# Editing a nanobody against a RelE/ParE family toxin

The nanobody covered a patch made up of the target's N-terminal strand, two helices and a loop bearing a pair of aromatic side chains. The target was a RelE/ParE family toxin from a type II toxin-antitoxin system.

Target sequence: MFEVHLSTKAKKELEQLDENLRNRIVKILGVLQLDPVPVRFYDVKKMVGVENTYRIRIGKIRIIYTVIWKDKVVIVSKIGFRERVY

Starting nanobody: QVQLVESGGGLVQPGGSLRLSCAASGSNFSNYDFGWYRQAPGKQRELVAHIEDDGVTAYADSVKGRFTISRDNAKNTVYLQMNSLKPEDTAVYYCNEGRPVLSKGDFKIKFEPNSWGQGTQVTVSS

Computed backbone of the complex, before any changes:
Amino acid sequence: MFEVHLSTKAKKELEQLDENLRNRIVKILGVLQLDPVPVRFYDVKKMVGVENTYRIRIGKIRIIYTVIWKDKVVIVSKIGFRERVY
Amino acid sequence: QVQLVESGGGLVQPGGSLRLSCAASGSNFSNYDFGWYRQAPGKQRELVAHIEDDGVTAYADSVKGRFTISRDNAKNTVYLQMNSLKPEDTAVYYCNEGRPVLSKGDFKIKFEPNSWGQGTQVTVSS
Repeated sequence: MFEVHLSTKAKKELEQLDENLRNRIVKILGVLQLDPVPVRFYDVKKMVGVENTYRIRIGKIRIIYTVIWKDKVVIVSKIGFRERVY
Repeated sequence: QVQLVESGGGLVQPGGSLRLSCAASGSNFSNYDFGWYRQAPGKQRELVAHIEDDGVTAYADSVKGRFTISRDNAKNTVYLQMNSLKPEDTAVYYCNEGRPVLSKGDFKIKFEPNSWGQGTQVTVSS
């Protein structure tokens, strides 16, 4: 099972979301513990030019995370709107 | 609060199949997410299958393609269909609520189940 960690930035971003959206995102992060690339249920893309880094889109929200496969660790670096990612 | 009773374990030969049941009592079963966990002797309890209230499922790599989690909201029951069983699948199997939370102390996502039932023993041996 993968350990899923949030950066300090991602934690703050998550906490700023309304309760329903926050709960939905936490459930998705829970799925990453079993399946770090959950293409069956979510809009997942591998990011170009960055190693082992993926984006899940939930409406206007993006979850950006990196998978450290050998250590079974997922690091969530951003949870934000597309405009904030630029 | 949901009370959970596991059943359906037994002794089976390698390559065999079993179906585990998790009977829930209490209100609001359809709003809960559930997981099947297992604990082999001397090992930590591990999550092997997860199902959400909306039907999203996920599996540990060790059981993908062999195990299927499902739910029947009319019967307040969660199932684990286990096919192509291996000796490594030998463990006590438990069901529990599987909703994840963000741990405040270490910024980790964790499943925080309320309490564990007795579980059901699965033994895969020739």

Every complex here was a model, and every binding outcome a prediction drawn from it rather than a measurement. Residues are numbered sequentially along each chain, not by an antibody scheme.

At the start, the binder's CDR3 lay along the target strand, with Phe107 and Ile109 making backbone hydrogen bonds to target Leu6 and Val4, respectively. Binder Asp33 and Asp53 formed salt bridges with target Lys27 on a helix, and binder Val56 rested against target Phe41 and Tyr42 in the loop. Each variant was built from, and compared with, the best design so far, called the reference.

## D53N + P100F

D53N + P100F appeared to leave predicted affinity for the target higher. In CDR2, Asn53 gave up the aspartate's salt bridge and only grazed target Lys27. In CDR3, Pro100 had touched target Val26, Lys27 and Gly30, whereas Phe100 lay on Gly30 alone. Binder Arg99 was no longer close to the like charge of target Lys27, and binder Phe111 lost contact with target Gly30 and Gln33.

Glycine leaves an open spot on a helix that a flat ring can cover. That, or the eased repulsion, may have outweighed the losses. Both edits were carried forward.

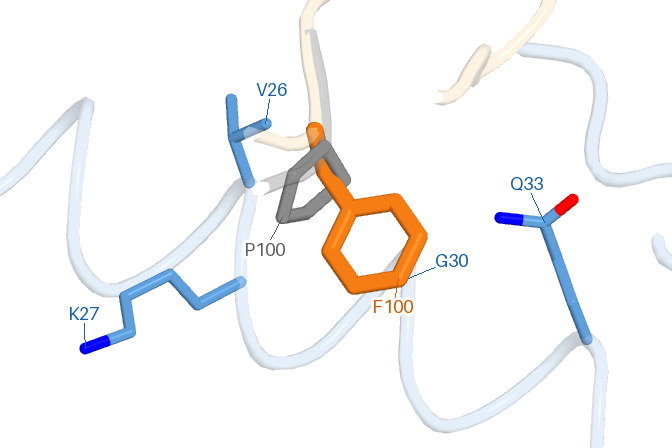
P100F, with the old side chain in gray, the new one in orange and target Val26, Lys27, Gly30 and Gln33 in blue. The close-ups each come from a single predicted structure, whose polar contacts are dashed; the text follows the consensus of the predictions, so the two can differ.

## D33L + L102I

The D33L + L102I variant was expected to bind more weakly than the reference. In CDR1, Leu33 still touched target Lys27 but could not pair with its charge as the aspartate had. In CDR3, Ile102 met target Val26 instead of Leu6 and Lys11, the leucine's partners. Either the missing salt bridge or the shifted packing could have been responsible, and neither edit was kept.

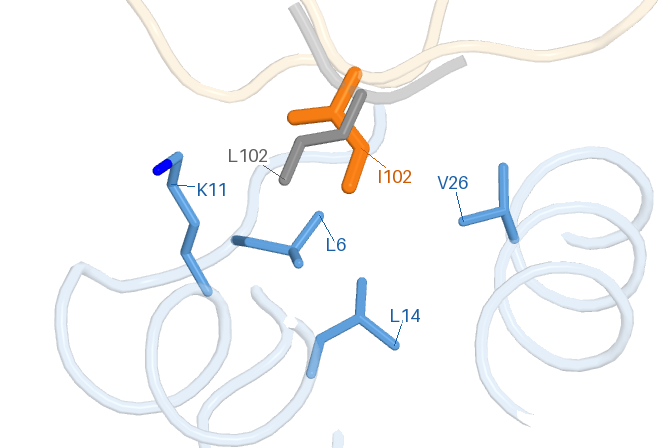
L102I among target Leu6, Lys11, Leu14 and Val26.

## N53R + F100L

Predicted binding after N53R + F100L was much weaker. Binder Arg53 put a positive charge beside target Lys27, where the neutral asparagine had made little contact. Binder Leu100 stayed on target Gly30 but lacked the broad face of a ring. Repulsion and poorer coverage of the helix were both plausible costs, and the pair was dropped.

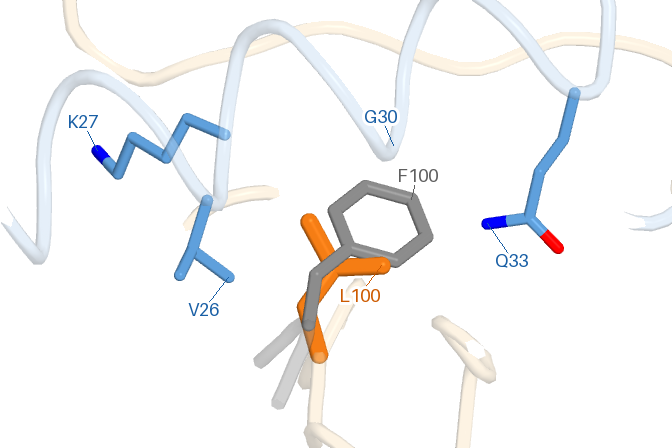
F100L beside target Val26, Lys27, Gly30 and Gln33.

## D33E + N53Q

D33E + N53Q seemed to lower the modelled affinity. Each binder side chain grew by one carbon: Glu33 kept the salt bridge and packed against target Lys27, while Gln53 turned a glancing contact with that lysine into a hydrogen bond. Binder Thr57 also reached target Phe41. These apparently favorable contacts did not explain the decline, and the reference stood.

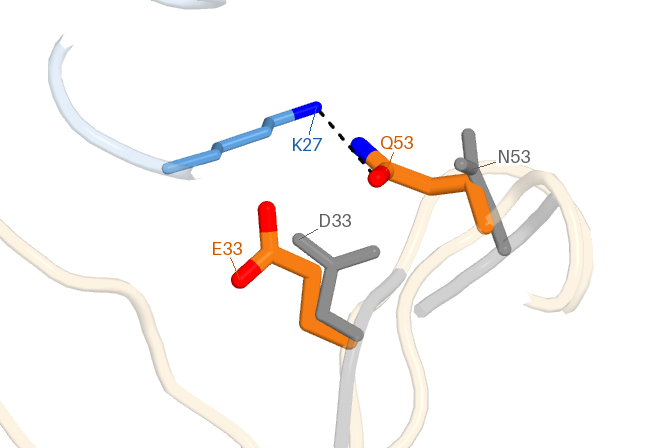
D33E + N53Q around target Lys27.

## L102F

The L102F variant was predicted to bind more tightly than the reference. Binder Phe102 retained the leucine's contacts with target Leu6 and Lys11 and extended to Leu14. Nearby, binder Lys104 gained contact with target Lys11, and binder Phe107 with target Ser7. The larger nonpolar side chain probably filled the space between strand and helix more completely. As the only edit, L102F could be credited with the gain, and it joined the reference.

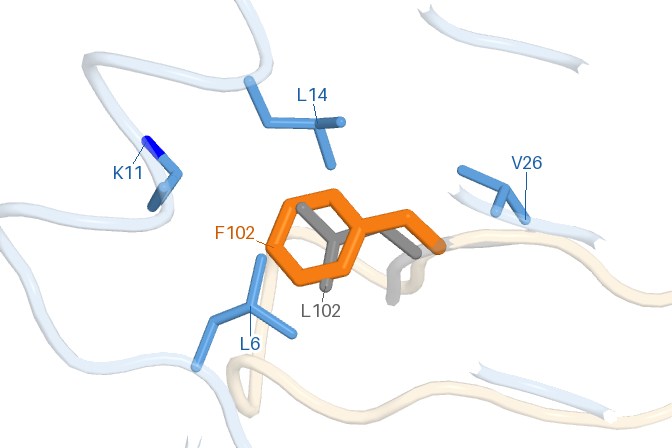
L102F with target Leu6, Lys11, Leu14 and Val26.

## F100R

Computed binding after F100R was far weaker. Binder Phe100 had covered target Gly30, but the arginine variant could not be placed reliably, so its contacts were unknown. A flexible, positive side chain was presumably a poor substitute for a ring so near target Lys27. Phenylalanine stayed.

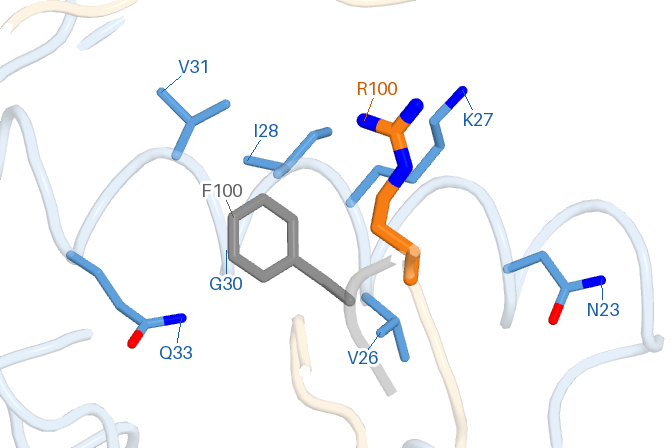
F100R laid onto the earlier design's pose, near target Val26, Lys27, Gly30 and Val31.

## Y59S + I109T

Y59S + I109T left predicted affinity much lower, and no dependable binding arrangement emerged. In the reference, CDR2 Tyr59 only brushed target Leu34, whereas binder Ile109 sat among target Val4, Leu6 and Leu29. A smaller, polar threonine in that hydrophobic cluster seemed the likelier problem, although losing the tyrosine might have disturbed the nanobody itself. Both edits were discarded.

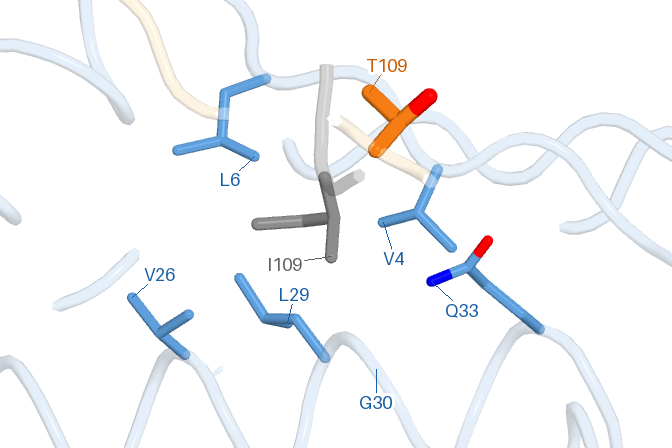
I109T laid onto the earlier design's pose, with target Val4, Leu6, Leu29 and Gln33.

## R99H + D106P

The R99H + D106P variant was expected to bind far more weakly than the reference. Both CDR3 positions were peripheral. Arg99 had skimmed target Asn23 and His99 found no consistent partner, while Pro106, like the aspartate, hardly met target His5.

Other losses appeared along the loop, where binder Phe102 and Lys104 stopped packing against target Lys11 and binder Phe107 left target Ser7. Proline's restricted backbone may have reshaped CDR3, though its effect was not isolated. Neither edit was retained.

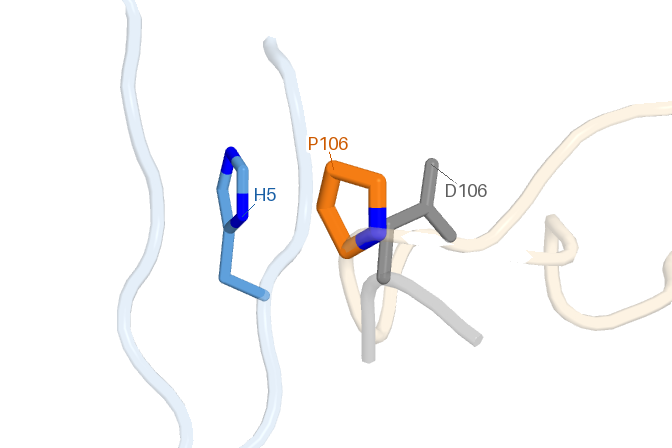
D106P next to target His5.

## V56L

Modelled binding after V56L was much weaker. In CDR2, Val56 had fitted against target Phe41 and Tyr42, but the leucine variant gave no trustworthy complex. Since both side chains are nonpolar, the result suggested that size and branching mattered against these rings. Valine remained.

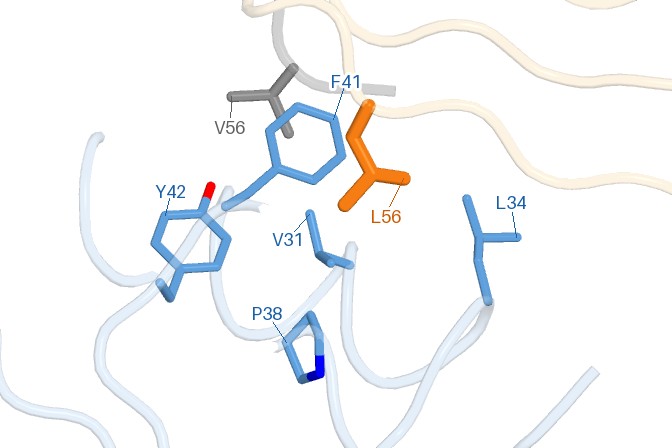
V56L near target Val31, Leu34, Phe41 and Tyr42.

## D106T + F107R

D106T + F107R appeared to raise predicted affinity. Binder Thr106 touched target His5 as lightly as the aspartate had. Binder Arg107 preserved the backbone pairing with target Leu6 and the packing against Leu6 and Lys11. It lost the phenylalanine's contacts with target Ser7 and Thr8 but added a hydrogen bond to the Leu6 backbone. Binder Ile109 also gained a backbone hydrogen bond to target Gln33.

Arginine can pack with its hydrocarbon stem while its tip donates hydrogen bonds, which may have suited this strand. The two edits entered the reference together.

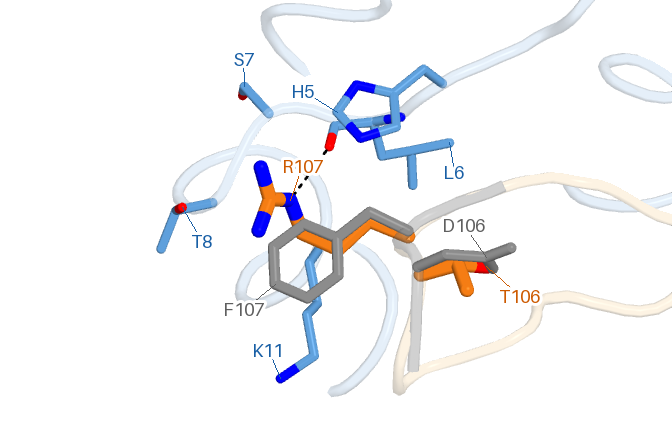
D106T + F107R along target His5, Leu6, Ser7, Thr8 and Lys11.

## F100Y + F102Y

Compared with the reference, the F100Y + F102Y variant was predicted to bind much more weakly. Binder Tyr100 still lay on target Gly30, and binder Tyr102 still met target Leu6, Lys11 and Leu14, so the contacts offered no explanation. One possibility was the cost of burying a hydroxyl without a hydrogen-bond partner. Both phenylalanines were kept.

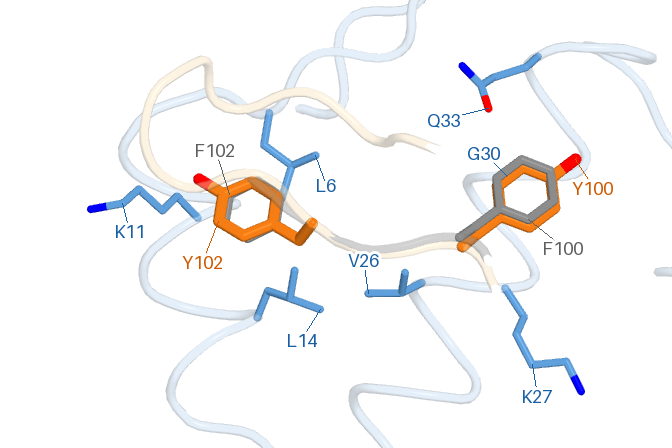
F100Y + F102Y with target Leu6, Lys11, Leu14 and Gly30.

## T57I + K104N

Computed binding after T57I + K104N was far weaker, and the nanobody sat differently on the target. In CDR2, Ile57 lost the threonine's contact with target Phe41 and found no stable replacement. In CDR3, Lys104 had grazed target Lys11 and Glu15, whereas Asn104 lay against target Gly30. That contact probably reflected the displaced binder more than a useful new fit. The variant was set aside.

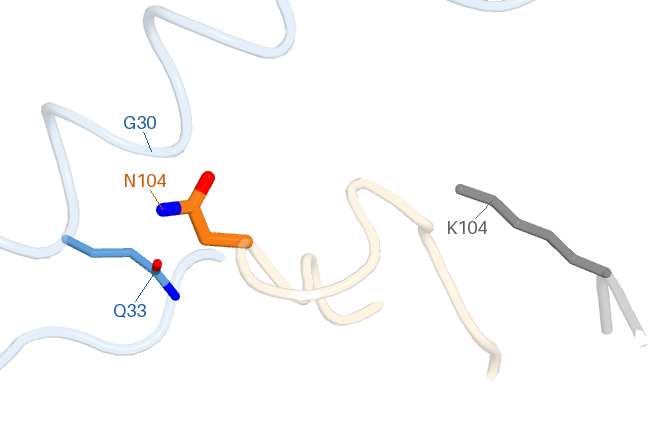
K104N near target Gly30 and Gln33, with the old binder laid onto the new pose.

## N53D + V56L

N53D + V56L seemed to leave modelled affinity much lower. Binder Asn53, which by now hydrogen-bonded to target Lys27, reverted to a salt-bridging aspartate. Binder Leu56 touched target Phe41 and Tyr42 as valine had, but its neighbor Thr57 lost contact with target Phe41. Because V56L had already fared badly alone, the leucine was the stronger suspect, and the restored salt bridge did not rescue it. The reference was unchanged.

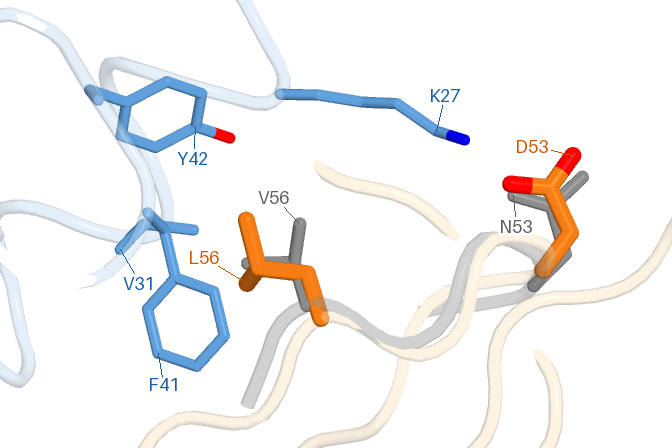
N53D + V56L with target Lys27, Val31, Phe41 and Tyr42.

## K104I + R107V

The K104I + R107V variant was expected to bind far less tightly than the reference. Binder Ile104 kept a faint contact with target Glu15 but not the one with Lys11. Binder Val107 held the backbone pairing with target Leu6 while losing arginine's extra hydrogen bond and its packing against target Leu6 and Lys11. Valine was probably too short to do the work of either arginine or phenylalanine. Neither edit was adopted.

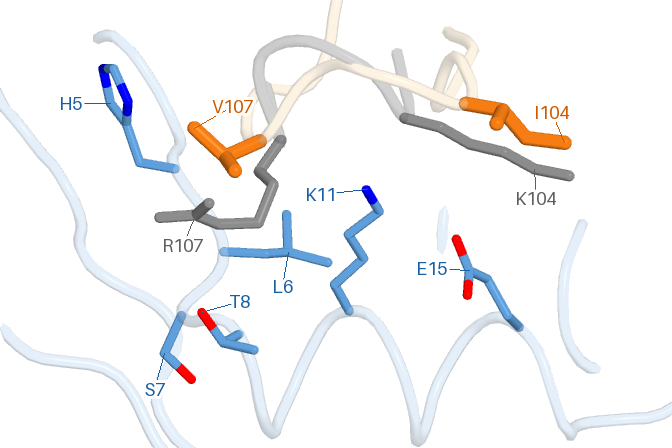
K104I + R107V beside target His5, Leu6, Lys11 and Glu15.

## V56A + I109V

Predicted binding after V56A + I109V was much weaker. Binder Ala56 reached target Phe41 but no longer Tyr42. Binder Val109 kept its backbone hydrogen bonds and its packing with target Val4 and Leu29, but lost target Leu6. Trimming the two side chains likely left gaps in the hydrophobic packing, and both edits were dropped.

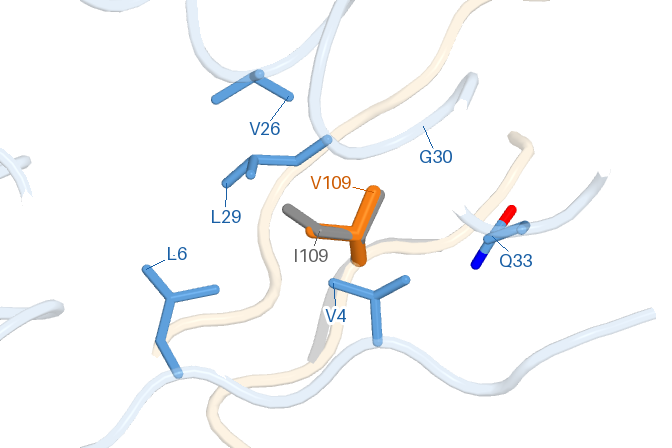
I109V among target Val4, Leu6, Leu29 and Gln33.

## E52L + T57P

E52L + T57P left computed affinity higher. In CDR2, Leu52 kept the glutamate's packing against target Lys27 and added target Val31, while Pro57 maintained the threonine's contact with target Phe41. Binder Phe100 gained target Val26 and Lys27, and binder Asn53 exchanged its hydrogen bond to that lysine for packing. Framework Leu47 lost contact with target Met1.

Leucine plausibly suited the nonpolar surface formed by the valine and the lysine's stem, and proline may have steadied CDR2. Their contributions could not be separated, and both were carried forward.

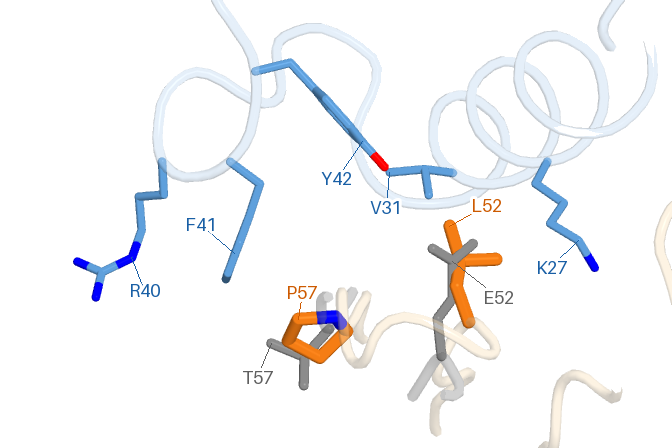
E52L + T57P with target Lys27, Val31, Phe41 and Tyr42.

## R99W + F100Y

The R99W + F100Y variant was predicted to bind much more weakly than the reference, and its position on the target was uncertain. Beforehand, binder Arg99 had scarcely touched target Lys27, while binder Phe100 covered target Val26, Lys27 and Gly30. The bulky tryptophan or the added hydroxyl might have upset that fit, but there were no reliable contacts to show which. Neither edit was kept.

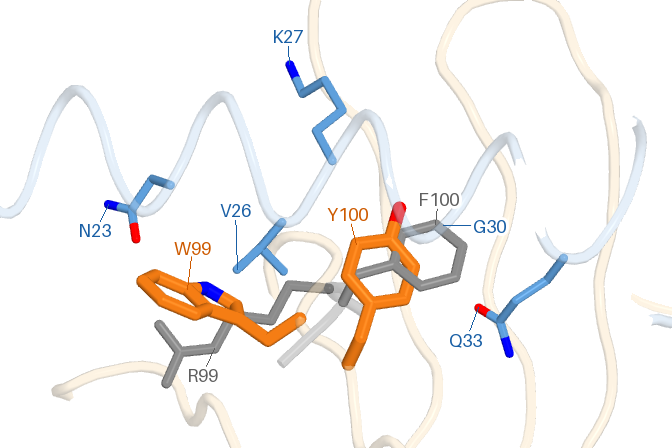
R99W + F100Y near target Asn23, Val26, Lys27 and Gly30.

## The overall best design

The best design carried E52L + D53N + T57P + P100F + L102F + D106T + F107R. It was predicted to bind far better than the starting nanobody, and its interface was modelled with confidence.

Final nanobody: QVQLVESGGGLVQPGGSLRLSCAASGSNFSNYDFGWYRQAPGKQRELVAHILNDGVPAYADSVKGRFTISRDNAKNTVYLQMNSLKPEDTAVYYCNEGRFVFSKGTRKIKFEPNSWGQGTQVTVSS

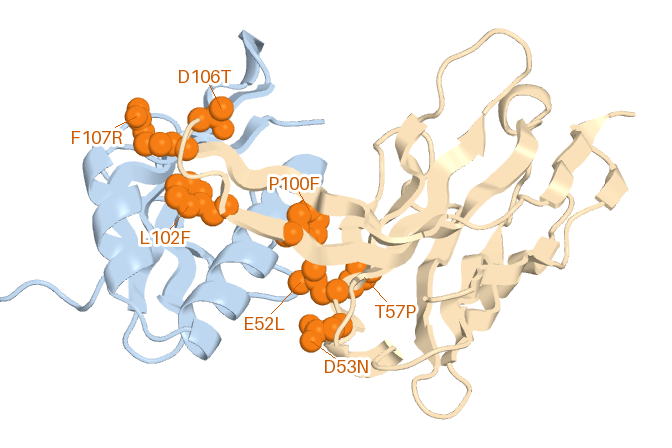
The whole final complex, with the target in pale blue, the binder in pale orange and the side chains that differ from the start as orange spheres.

## What this target wants from a binder

Along the target strand, the predictions favored a CDR3 that combined backbone pairing with side-chain packing. Binder Ile109 filled the patch of target Val4, Leu6 and Leu29, binder Arg107 supplied reach and hydrogen bonding at target Leu6, and the unedited binder Lys108 paired with target Glu3. The clearest single gain was binder Phe102, whose ring extended to target Leu14.

Around target Lys27, they favored a salt bridge from binder Asp33, a neutral Asn53, and nonpolar cover from Leu52 and Phe100. Against the target's aromatic loop, they favored a compact binder Val56 with Pro57 beside it.

The predictions disfavored arginine at binder position 100 and leucine at 56, each tested alone. Paired edits gave less certain warnings against a positive charge at 53, loss of the charge at 33, longer side chains at those two positions, tyrosine at 100 or 102, proline at 106, and smaller side chains at 56, 107 or 109.